The target is a YgiT-type zinc finger protein from Chloroflexota. Its binding site combines a largely hydrophobic patch of strands with nearby loops and a helical surface rich in charged side chains.

Target sequence: MSMCEYCDTNESQVLKRVTVTRQRHGQWYIFEDVPALVCPHCGHRYFDAEVLEAMESRMRDMPADARAVTAYAISLSEKTA

The binder is a nanobody, starting from: QVQLVESGGGLVQAGGSLRLSCAASGFTDTIAFAYWYRQAPGKEREWVAAIHWRLGPTEYADSVKGRFTISRDNAKNTVYLQMNSLKPEDTAVYYCYVIARDTYWGQGTQVTVSA

Predicted complex (target, then binder):
């Protein structure tokens, strides 16, 4: 049982699969089904170093089954017409 | 070299049980997570269960909760799937999947559940 570093609860962390977005060298990546341990009290996500390394590897050497997605950059400082 | 070898599949009657094993041999990497996935003919592969290797938390797909149990044996570098109360809908090829600095898939083991 790990204590949450963020809120000091001693409740057991819960395994969840989460979506993570990363930006690298001007390119955005969406990682689906990333395993994390999540504090059930405060929701803080803990990622194993090995998981982070696997994600980095995929950005360096993109798998053949990666799918392109479209995103919009939207400025909040833009005045409406 | 890490190798993942699944075993324990076979033919079983509905209501029966099977235990799948996935042995990680030649392992020098730290395993972070181990998983079972399955794929029925004509369907997309679906996640079944996951376990955090070091700490032990587990999670299951809703379709198998209460019937399947994932576990691991750290001394043998082996992950297991205990499948109880099997249904014909559980018929699929079951795949072991591991995250350990890289990602690894096994070749799969067939599970067939007859009515």
């Amino acid at each position: 049982m790990s204590m949450c570093e963020y809120c000091d609860t001693n409740e057991s962390q819960v395994l969840k699969r989460v979506t993570v977005t990363r930006q690298r060298h001007g390119q955005w990546y969406i990682f689906e089904d990333v395993p994390a341990l999540v504090c059930p009290h405060c929701g803080h996500r803990y990622f194993d170093a090995e998981v982070l390394e696997a994600m980095e590897s995929r950005m360096r050497d993109m798998p053949a089954d990666a799918r392109a997605v479209t995103a919009y950059a939207i400025s909040l400082s833009e005045k409406t017409a | 070299q890490v190798q993942l070898v699944e075993s324990g599949g076979g033919l079983v009657q509905a209501g029966g049980s099977l235990r799948l094993s996935c042995a990680a041999s030649g392992f020098t990497d730290t395993i972070a997570f181990a998983y079972w996935y399955r794929q029925a003919p004509g369907k997309e592969r679906e996640w079944v269960a996951a376990i955090h290797w070091r700490l032990g938390p587990t999670e299951y797909a809703d379709s198998v909760k209460g019937r399947f149990t994932i576990s691991r044996d750290n001394a043998k570098n082996t992950v297991y799937l205990q499948m109880n109360s099997l249904k014909p809908e559980d018929t699929a090829v079951y795949y072991c999947y591991v995250i350990a600095r890289d990602t690894y898939w096994g070749q799969g083991t067939q599970v067939t559940v007859s009515a």

Residues are numbered sequentially along each chain, not by an antibody scheme. All structures and binding outcomes here are computed predictions, and none comes from an experiment.

At the start, CDR1 and CDR2 cover the target's Leu15, Pro35 and Leu37 and meet its loop residue Asp48, while CDR3 reaches the helical stretch from Glu50 to Arg58. Each variant is built on and compared with the baseline, the best design so far.

The first variant combines T30Q and F33Y in CDR1, and predicted affinity increases. Tyr33 rests against the target's Leu15, Pro35 and Val51, as phenylalanine did, and Gln30 only grazes the target's Glu50, as threonine did. The unchanged contacts do not explain the gain or show which substitution supplies it. Both enter the baseline.

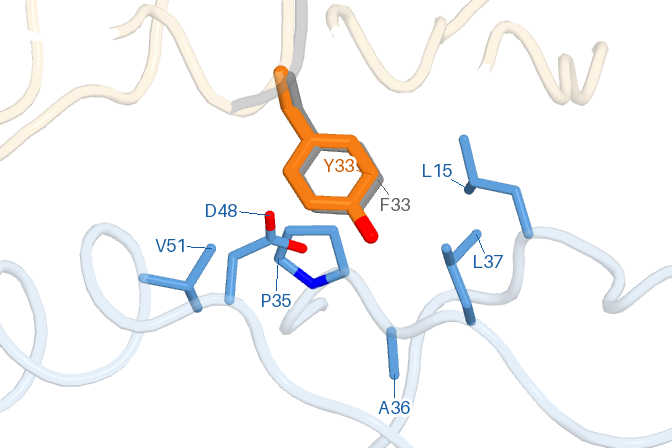
F33Y, with the old side chain in gray, the new one in orange and target residues, including Leu15, Pro35 and Val51, in blue. Each close-up shows one of several predicted models, with close polar atoms joined by dashes; the text goes by what most predictions agree on, which may be fewer bonds.

With E59Q in CDR2, predicted affinity decreases sharply. Glu59 lies against the target's Leu15, but the variant cannot be placed reliably, so its contacts are unknown. Glutamine keeps the size and removes the charge, and a contact with leucine does not explain why that should matter. Glu59 stays.

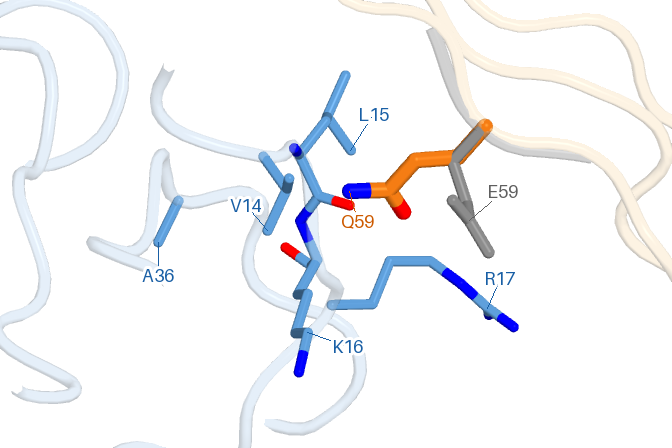
E59Q overlaid on the baseline pose, near target Leu15, Lys16 and Arg17.

Combining Y33E in CDR1 with A100R, R101K and D102L in CDR3 brings a large decrease in predicted affinity. In the baseline, Tyr33 covers hydrophobic surface, Arg101 meets the target's Glu53, and Ala100 and Asp102 skim the helix. No dependable pose emerges for the variant. Burying a carboxylate in place of the ring is plausibly costly, though any of the four substitutions could contribute. None is kept.

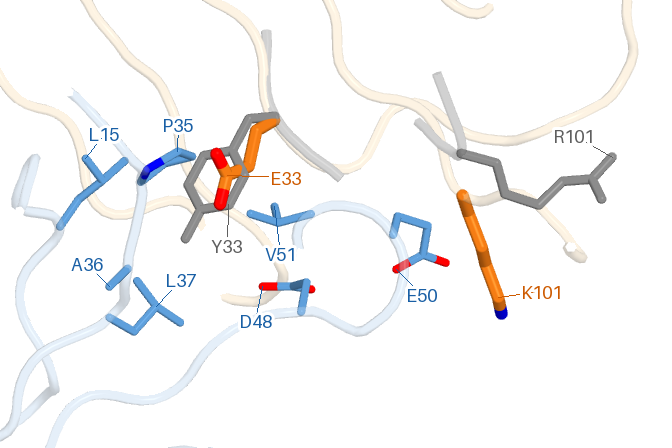
Y33E and R101K overlaid on the baseline pose, with target Leu15, Pro35, Glu50 and Val51.

The next variant pairs Y33I with D102K, and predicted affinity decreases steeply, leaving the binding geometry uncertain. Isoleucine is hydrophobic but may not span the target's Leu15, Pro35 and Val51 as a ring does. Lys102 also reverses a charge beside the target's Ala54 and Ser57, so the cause is unresolved. The baseline stands.

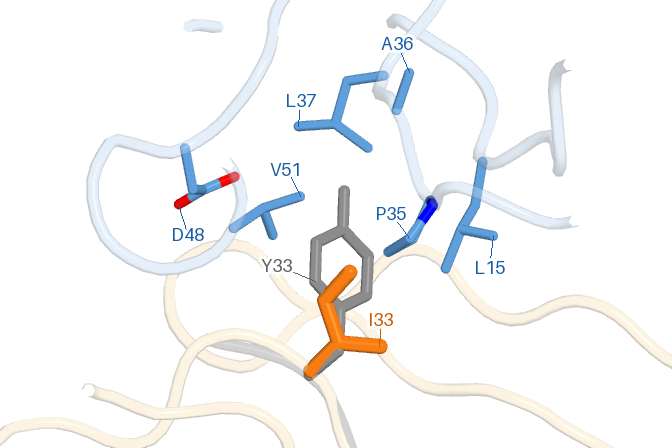
Y33I overlaid on the baseline pose, among target Leu15, Pro35 and Val51.

A32G, Y35R, L55I and R101P, spread over all three CDRs, greatly decrease predicted affinity and are dropped. In the baseline, Ala32 touches the target's Asp48 and Glu50, Tyr35 its Pro35 and Arg101 its Glu53, while Leu55 brushes its Leu37. The variant has no reliable placement. Glycine and proline may alter loop shape, and Arg35 brings charge to a nonpolar contact, but these effects cannot be separated.

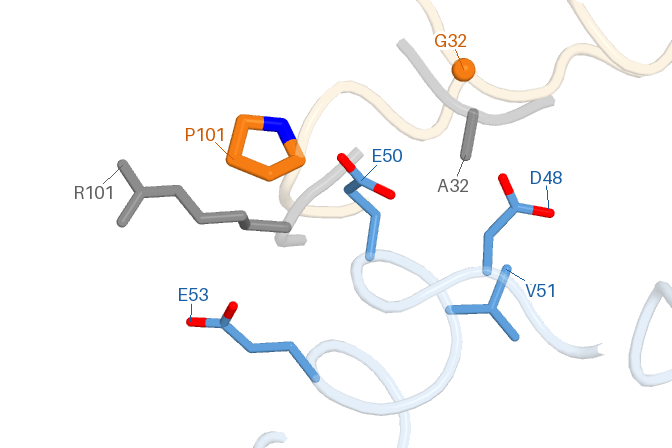
R101P and A32G overlaid on the baseline pose, beside target Asp48, Glu50, Val51 and Glu53.

When P57W in CDR2 accompanies T103V in CDR3, predicted affinity decreases markedly. The binder's Pro57 sits against the target's Leu37, and Thr103 hydrogen-bonds to the target's Arg58. Tryptophan may be too bulky, and valine lacks a hydroxyl for hydrogen bonding, but the modelled complex is too uncertain to confirm either idea. Neither is kept.

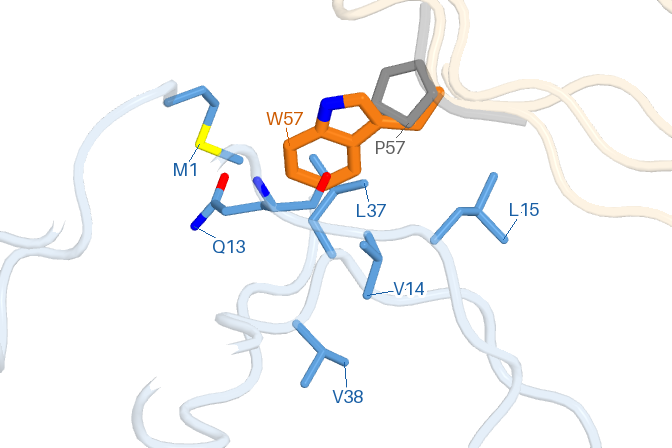
P57W overlaid on the baseline pose, near target Gln13, Leu15 and Leu37.

A32S alone, in CDR1, increases predicted affinity. Alanine simply rested against the target's Asp48 and Glu50, whereas serine keeps the Glu50 contact and hydrogen-bonds to Asp48. A hydroxyl offers the carboxylate a partner with little added bulk, which probably accounts for the gain. Ser32 joins the baseline.

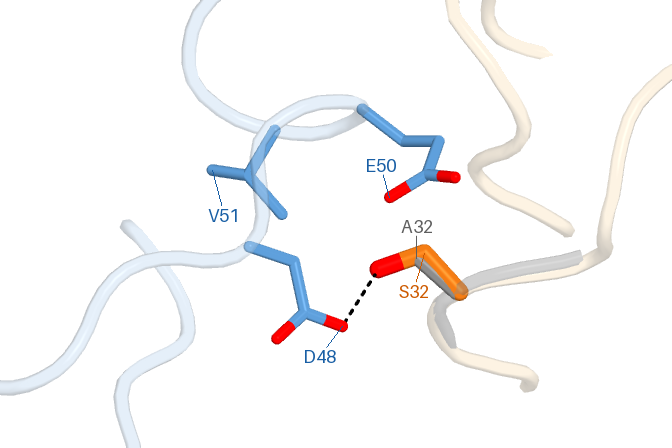
A32S beside target Asp48, Glu50 and Val51.

Two CDR2 substitutions, R54K and E59G, produce a large decrease in predicted affinity and are set aside. Binder position 54 has no lasting target contact with either side chain. Gly59 retains only a trace of glutamate's contact with the target's Leu15, and over in CDR3, Arg101 loses the target's Glu50 and Glu53.

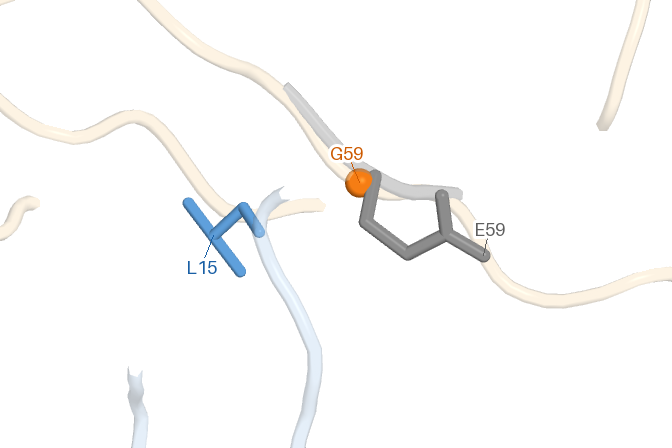
E59G next to target Leu15.

With E59G by itself, predicted affinity also decreases sharply, so the preceding loss does not require R54K. Contact with the target's Leu15 again fades, and Arg101 again leaves the helix. This suggests that, in this baseline, removing the side chain changes how the whole nanobody sits. The baseline is unchanged.

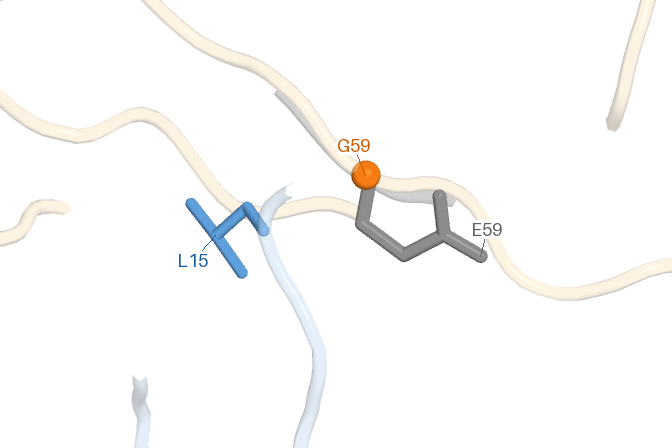
The single substitution E59G, with target Leu15.

Y35Q in CDR1 and P57L in CDR2 together increase predicted affinity. Tyr35 leaned on the target's Pro35, while Gln35 only brushes that residue and the target's Arg17. Leu57 trades proline's firm contact with the target's Leu37 for light ones across its Ser2, Gln13, Leu15 and Leu37. These looser contacts offer no clear reason for the gain, and neither substitution can be credited alone. Both carry forward.

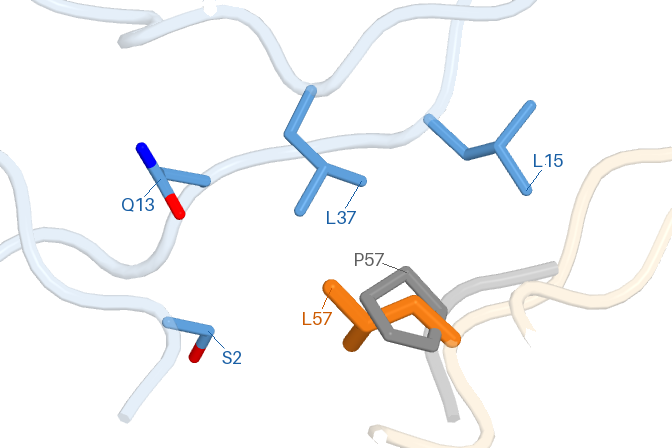
P57L among target Ser2, Gln13, Leu15 and Leu37.

After D102E in CDR3, predicted affinity is essentially unchanged. Aspartate just reaches the target's Ala54, and the longer glutamate also skims its Ser57. Keeping the same charge at the rim of the interface seems to matter little, and Asp102 stays.

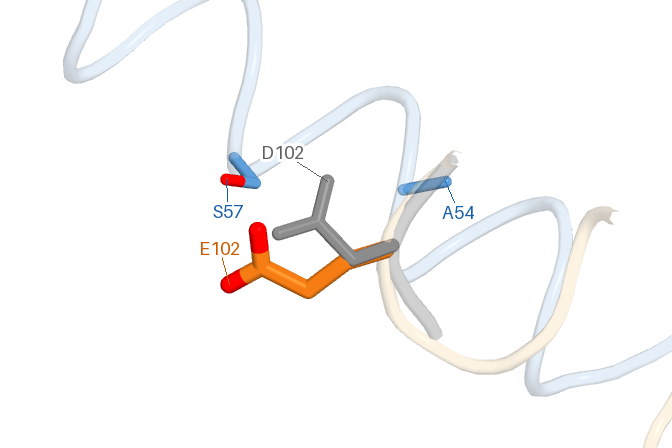
D102E near target Ala54 and Ser57.

Pairing R54K with D102E likewise leaves predicted affinity about level. Lys54, like arginine, finds no steady partner, while Glu102 now hydrogen-bonds to the target's Ser57. A bond at the rim may earn little because water competes for both groups. The pair is not adopted.

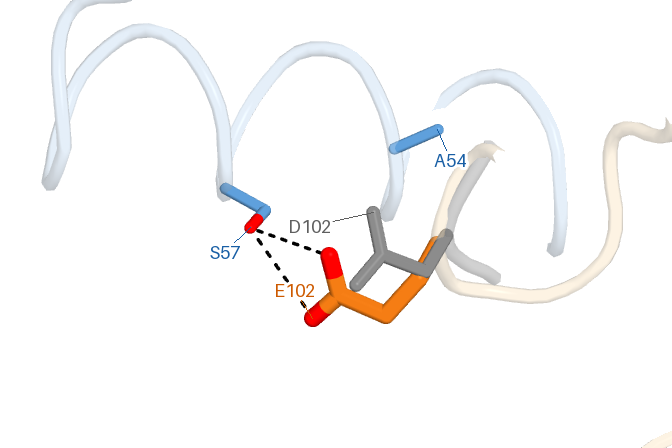
D102E in the paired variant, with target Ala54 and Ser57.

For I51L in CDR2 with A100V in CDR3, predicted affinity decreases greatly. Ile51 and Ala100 make only glancing contact with the target's Leu15 and Glu50, respectively, and the variant yields no trustworthy pose. Such marginal contacts do not explain the loss, though altered branching or bulk might disturb the binder's own loops. Both are discarded.

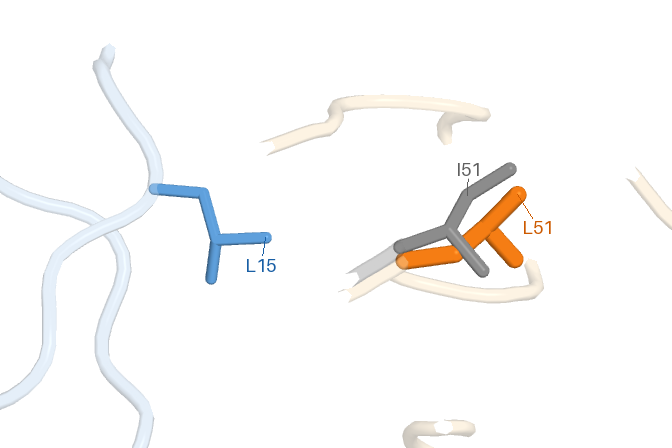
I51L overlaid on the baseline pose, near target Leu15.

A variant carrying R54K, L55S and E59G in CDR2, plus D102E, increases predicted affinity and becomes the baseline. Lys54 still has no steady contact. Ser55 keeps leucine's light touch on the target's Leu37 but leaves its Met1 and Ser2. Gly59 loosens contact with the target's Leu15, position 102 shifts from grazing the target's Ala54 to its Ser57, and the binder's Leu57 settles against the target's Gln13.

E59G was costly earlier, yet here Arg101 keeps its hold on the helix. L55S or the intervening Y35Q and P57L may let the binder accommodate glycine, although no variant isolates the cause.

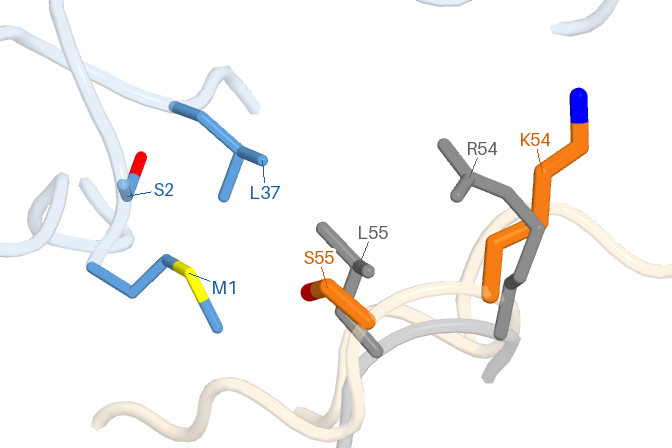
L55S and R54K, with target Met1, Ser2 and Leu37.

H52Y and G59M, both in CDR2, decrease predicted affinity. Tyr52 preserves histidine's contact with the target's Leu37 and hydrogen bond to its Asp48, and also presses against Asp48. Met59 extends along the target's Leu15, Lys16 and Arg17. The binder's Tyr37 gains a hydrogen bond to the target's Arg17, and Lys54 a salt bridge to the target's Asp48. However, the binder's Ala50 loses the target's Leu15, and Leu57 loses the target's Gln13 and Leu37. The larger side chains may displace packing worth more than the new polar contacts. Neither is retained.

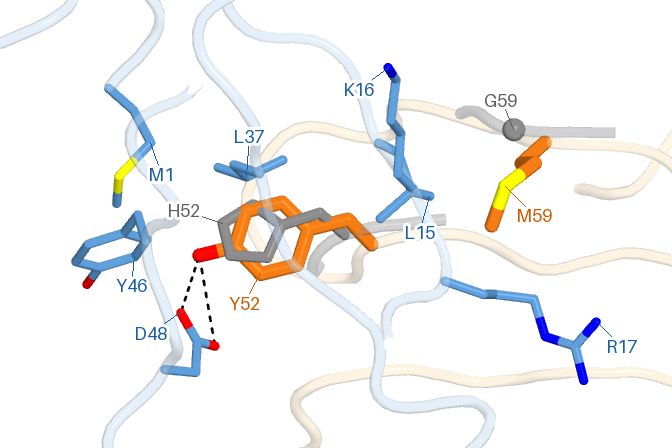
H52Y and G59M, with target Leu15, Lys16, Arg17, Leu37 and Asp48.

With Y33N and Q35L in CDR1 and A50V and T58M in CDR2, predicted affinity decreases steeply, and no convincing complex forms. Asn33 removes the ring that covers the target's Leu15, Pro35 and Val51, and Val50 may crowd the target's Leu15 where alanine fitted. The binder's Gln35 and Thr58 had only faint contacts, but their replacement may also contribute. The baseline holds.

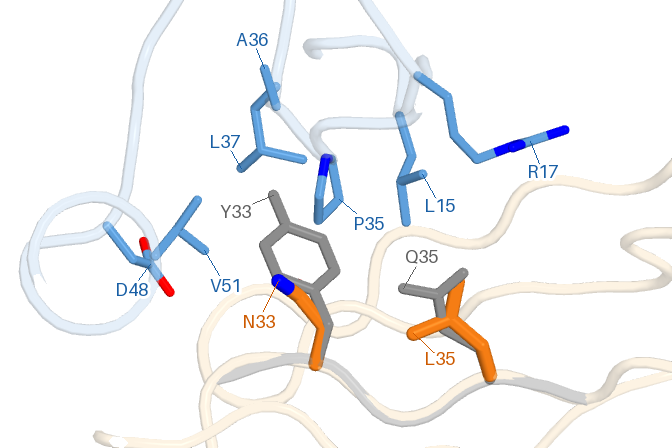
Y33N and Q35L overlaid on the baseline pose, with target Leu15, Arg17, Pro35 and Val51.

Y33I together with Y97G, I99H and R101G in CDR3 gives a large decrease in predicted affinity and is not kept. In the baseline, Tyr33 and Ile99 share the target's Pro35 and Val51, Arg101 lies along its Glu50 and Glu53, and Tyr97 grazes its Arg58. The new contacts cannot be assigned reliably, but losing this much side-chain surface and making position 99 polar probably undermines the central packing.

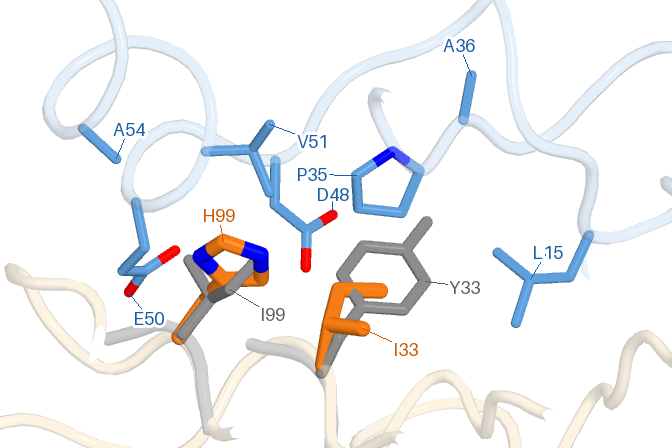
Y33I and I99H, with target Leu15, Pro35, Val51 and Ala54.

The best design overall carries T30Q, A32S, F33Y, Y35Q, R54K, L55S, P57L, E59G and D102E. Its predicted affinity is far above that of the start, and its interface is modelled with confidence.

Final sequence: QVQLVESGGGLVQAGGSLRLSCAASGFTDQISYAQWYRQAPGKEREWVAAIHWKSGLTGYADSVKGRFTISRDNAKNTVYLQMNSLKPEDTAVYYCYVIARETYWGQGTQVTVSA

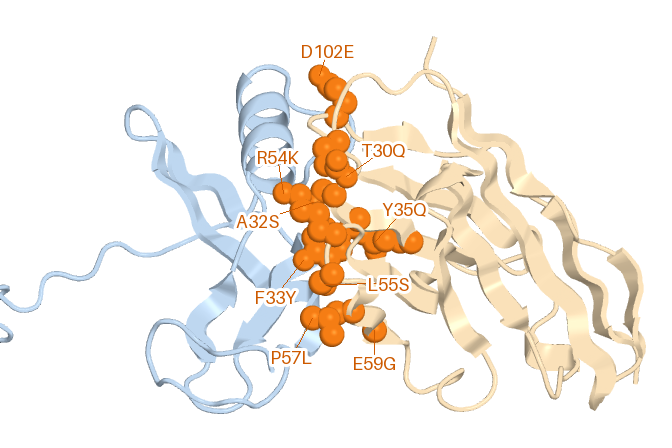
The final complex, with the target in pale blue, the binder in pale orange and side chains that differ from the start as orange spheres.

The predictions favor a binder that covers the target's hydrophobic patch and supplies polar partners around it. An aromatic residue at binder position 33 and an aliphatic Ile99 share the target's Pro35 and Val51, with the ring and a small Ala50 covering its Leu15. Leu57 meets the target's Gln13 and Leu37, and framework Trp47 rests on its Arg17. Compact hydrogen-bonding side chains, Ser32 and His52, engage the target's Asp48, with serine the only gain traced to a single substitution. Along the helix, the long Arg101 lies against the target's Glu50 and Glu53, and Thr103 hydrogen-bonds to its Arg58.

The predictions disfavor variants that remove the ring at binder position 33, replace Arg101 or add considerable bulk to CDR2, although that evidence comes from combined substitutions. Conservative changes at binder positions 54 and 102 are tolerated, while position 59 needs checking in each new background. Extra hydrogen bonds or salt bridges are no assurance of higher predicted affinity, particularly when existing packing is lost.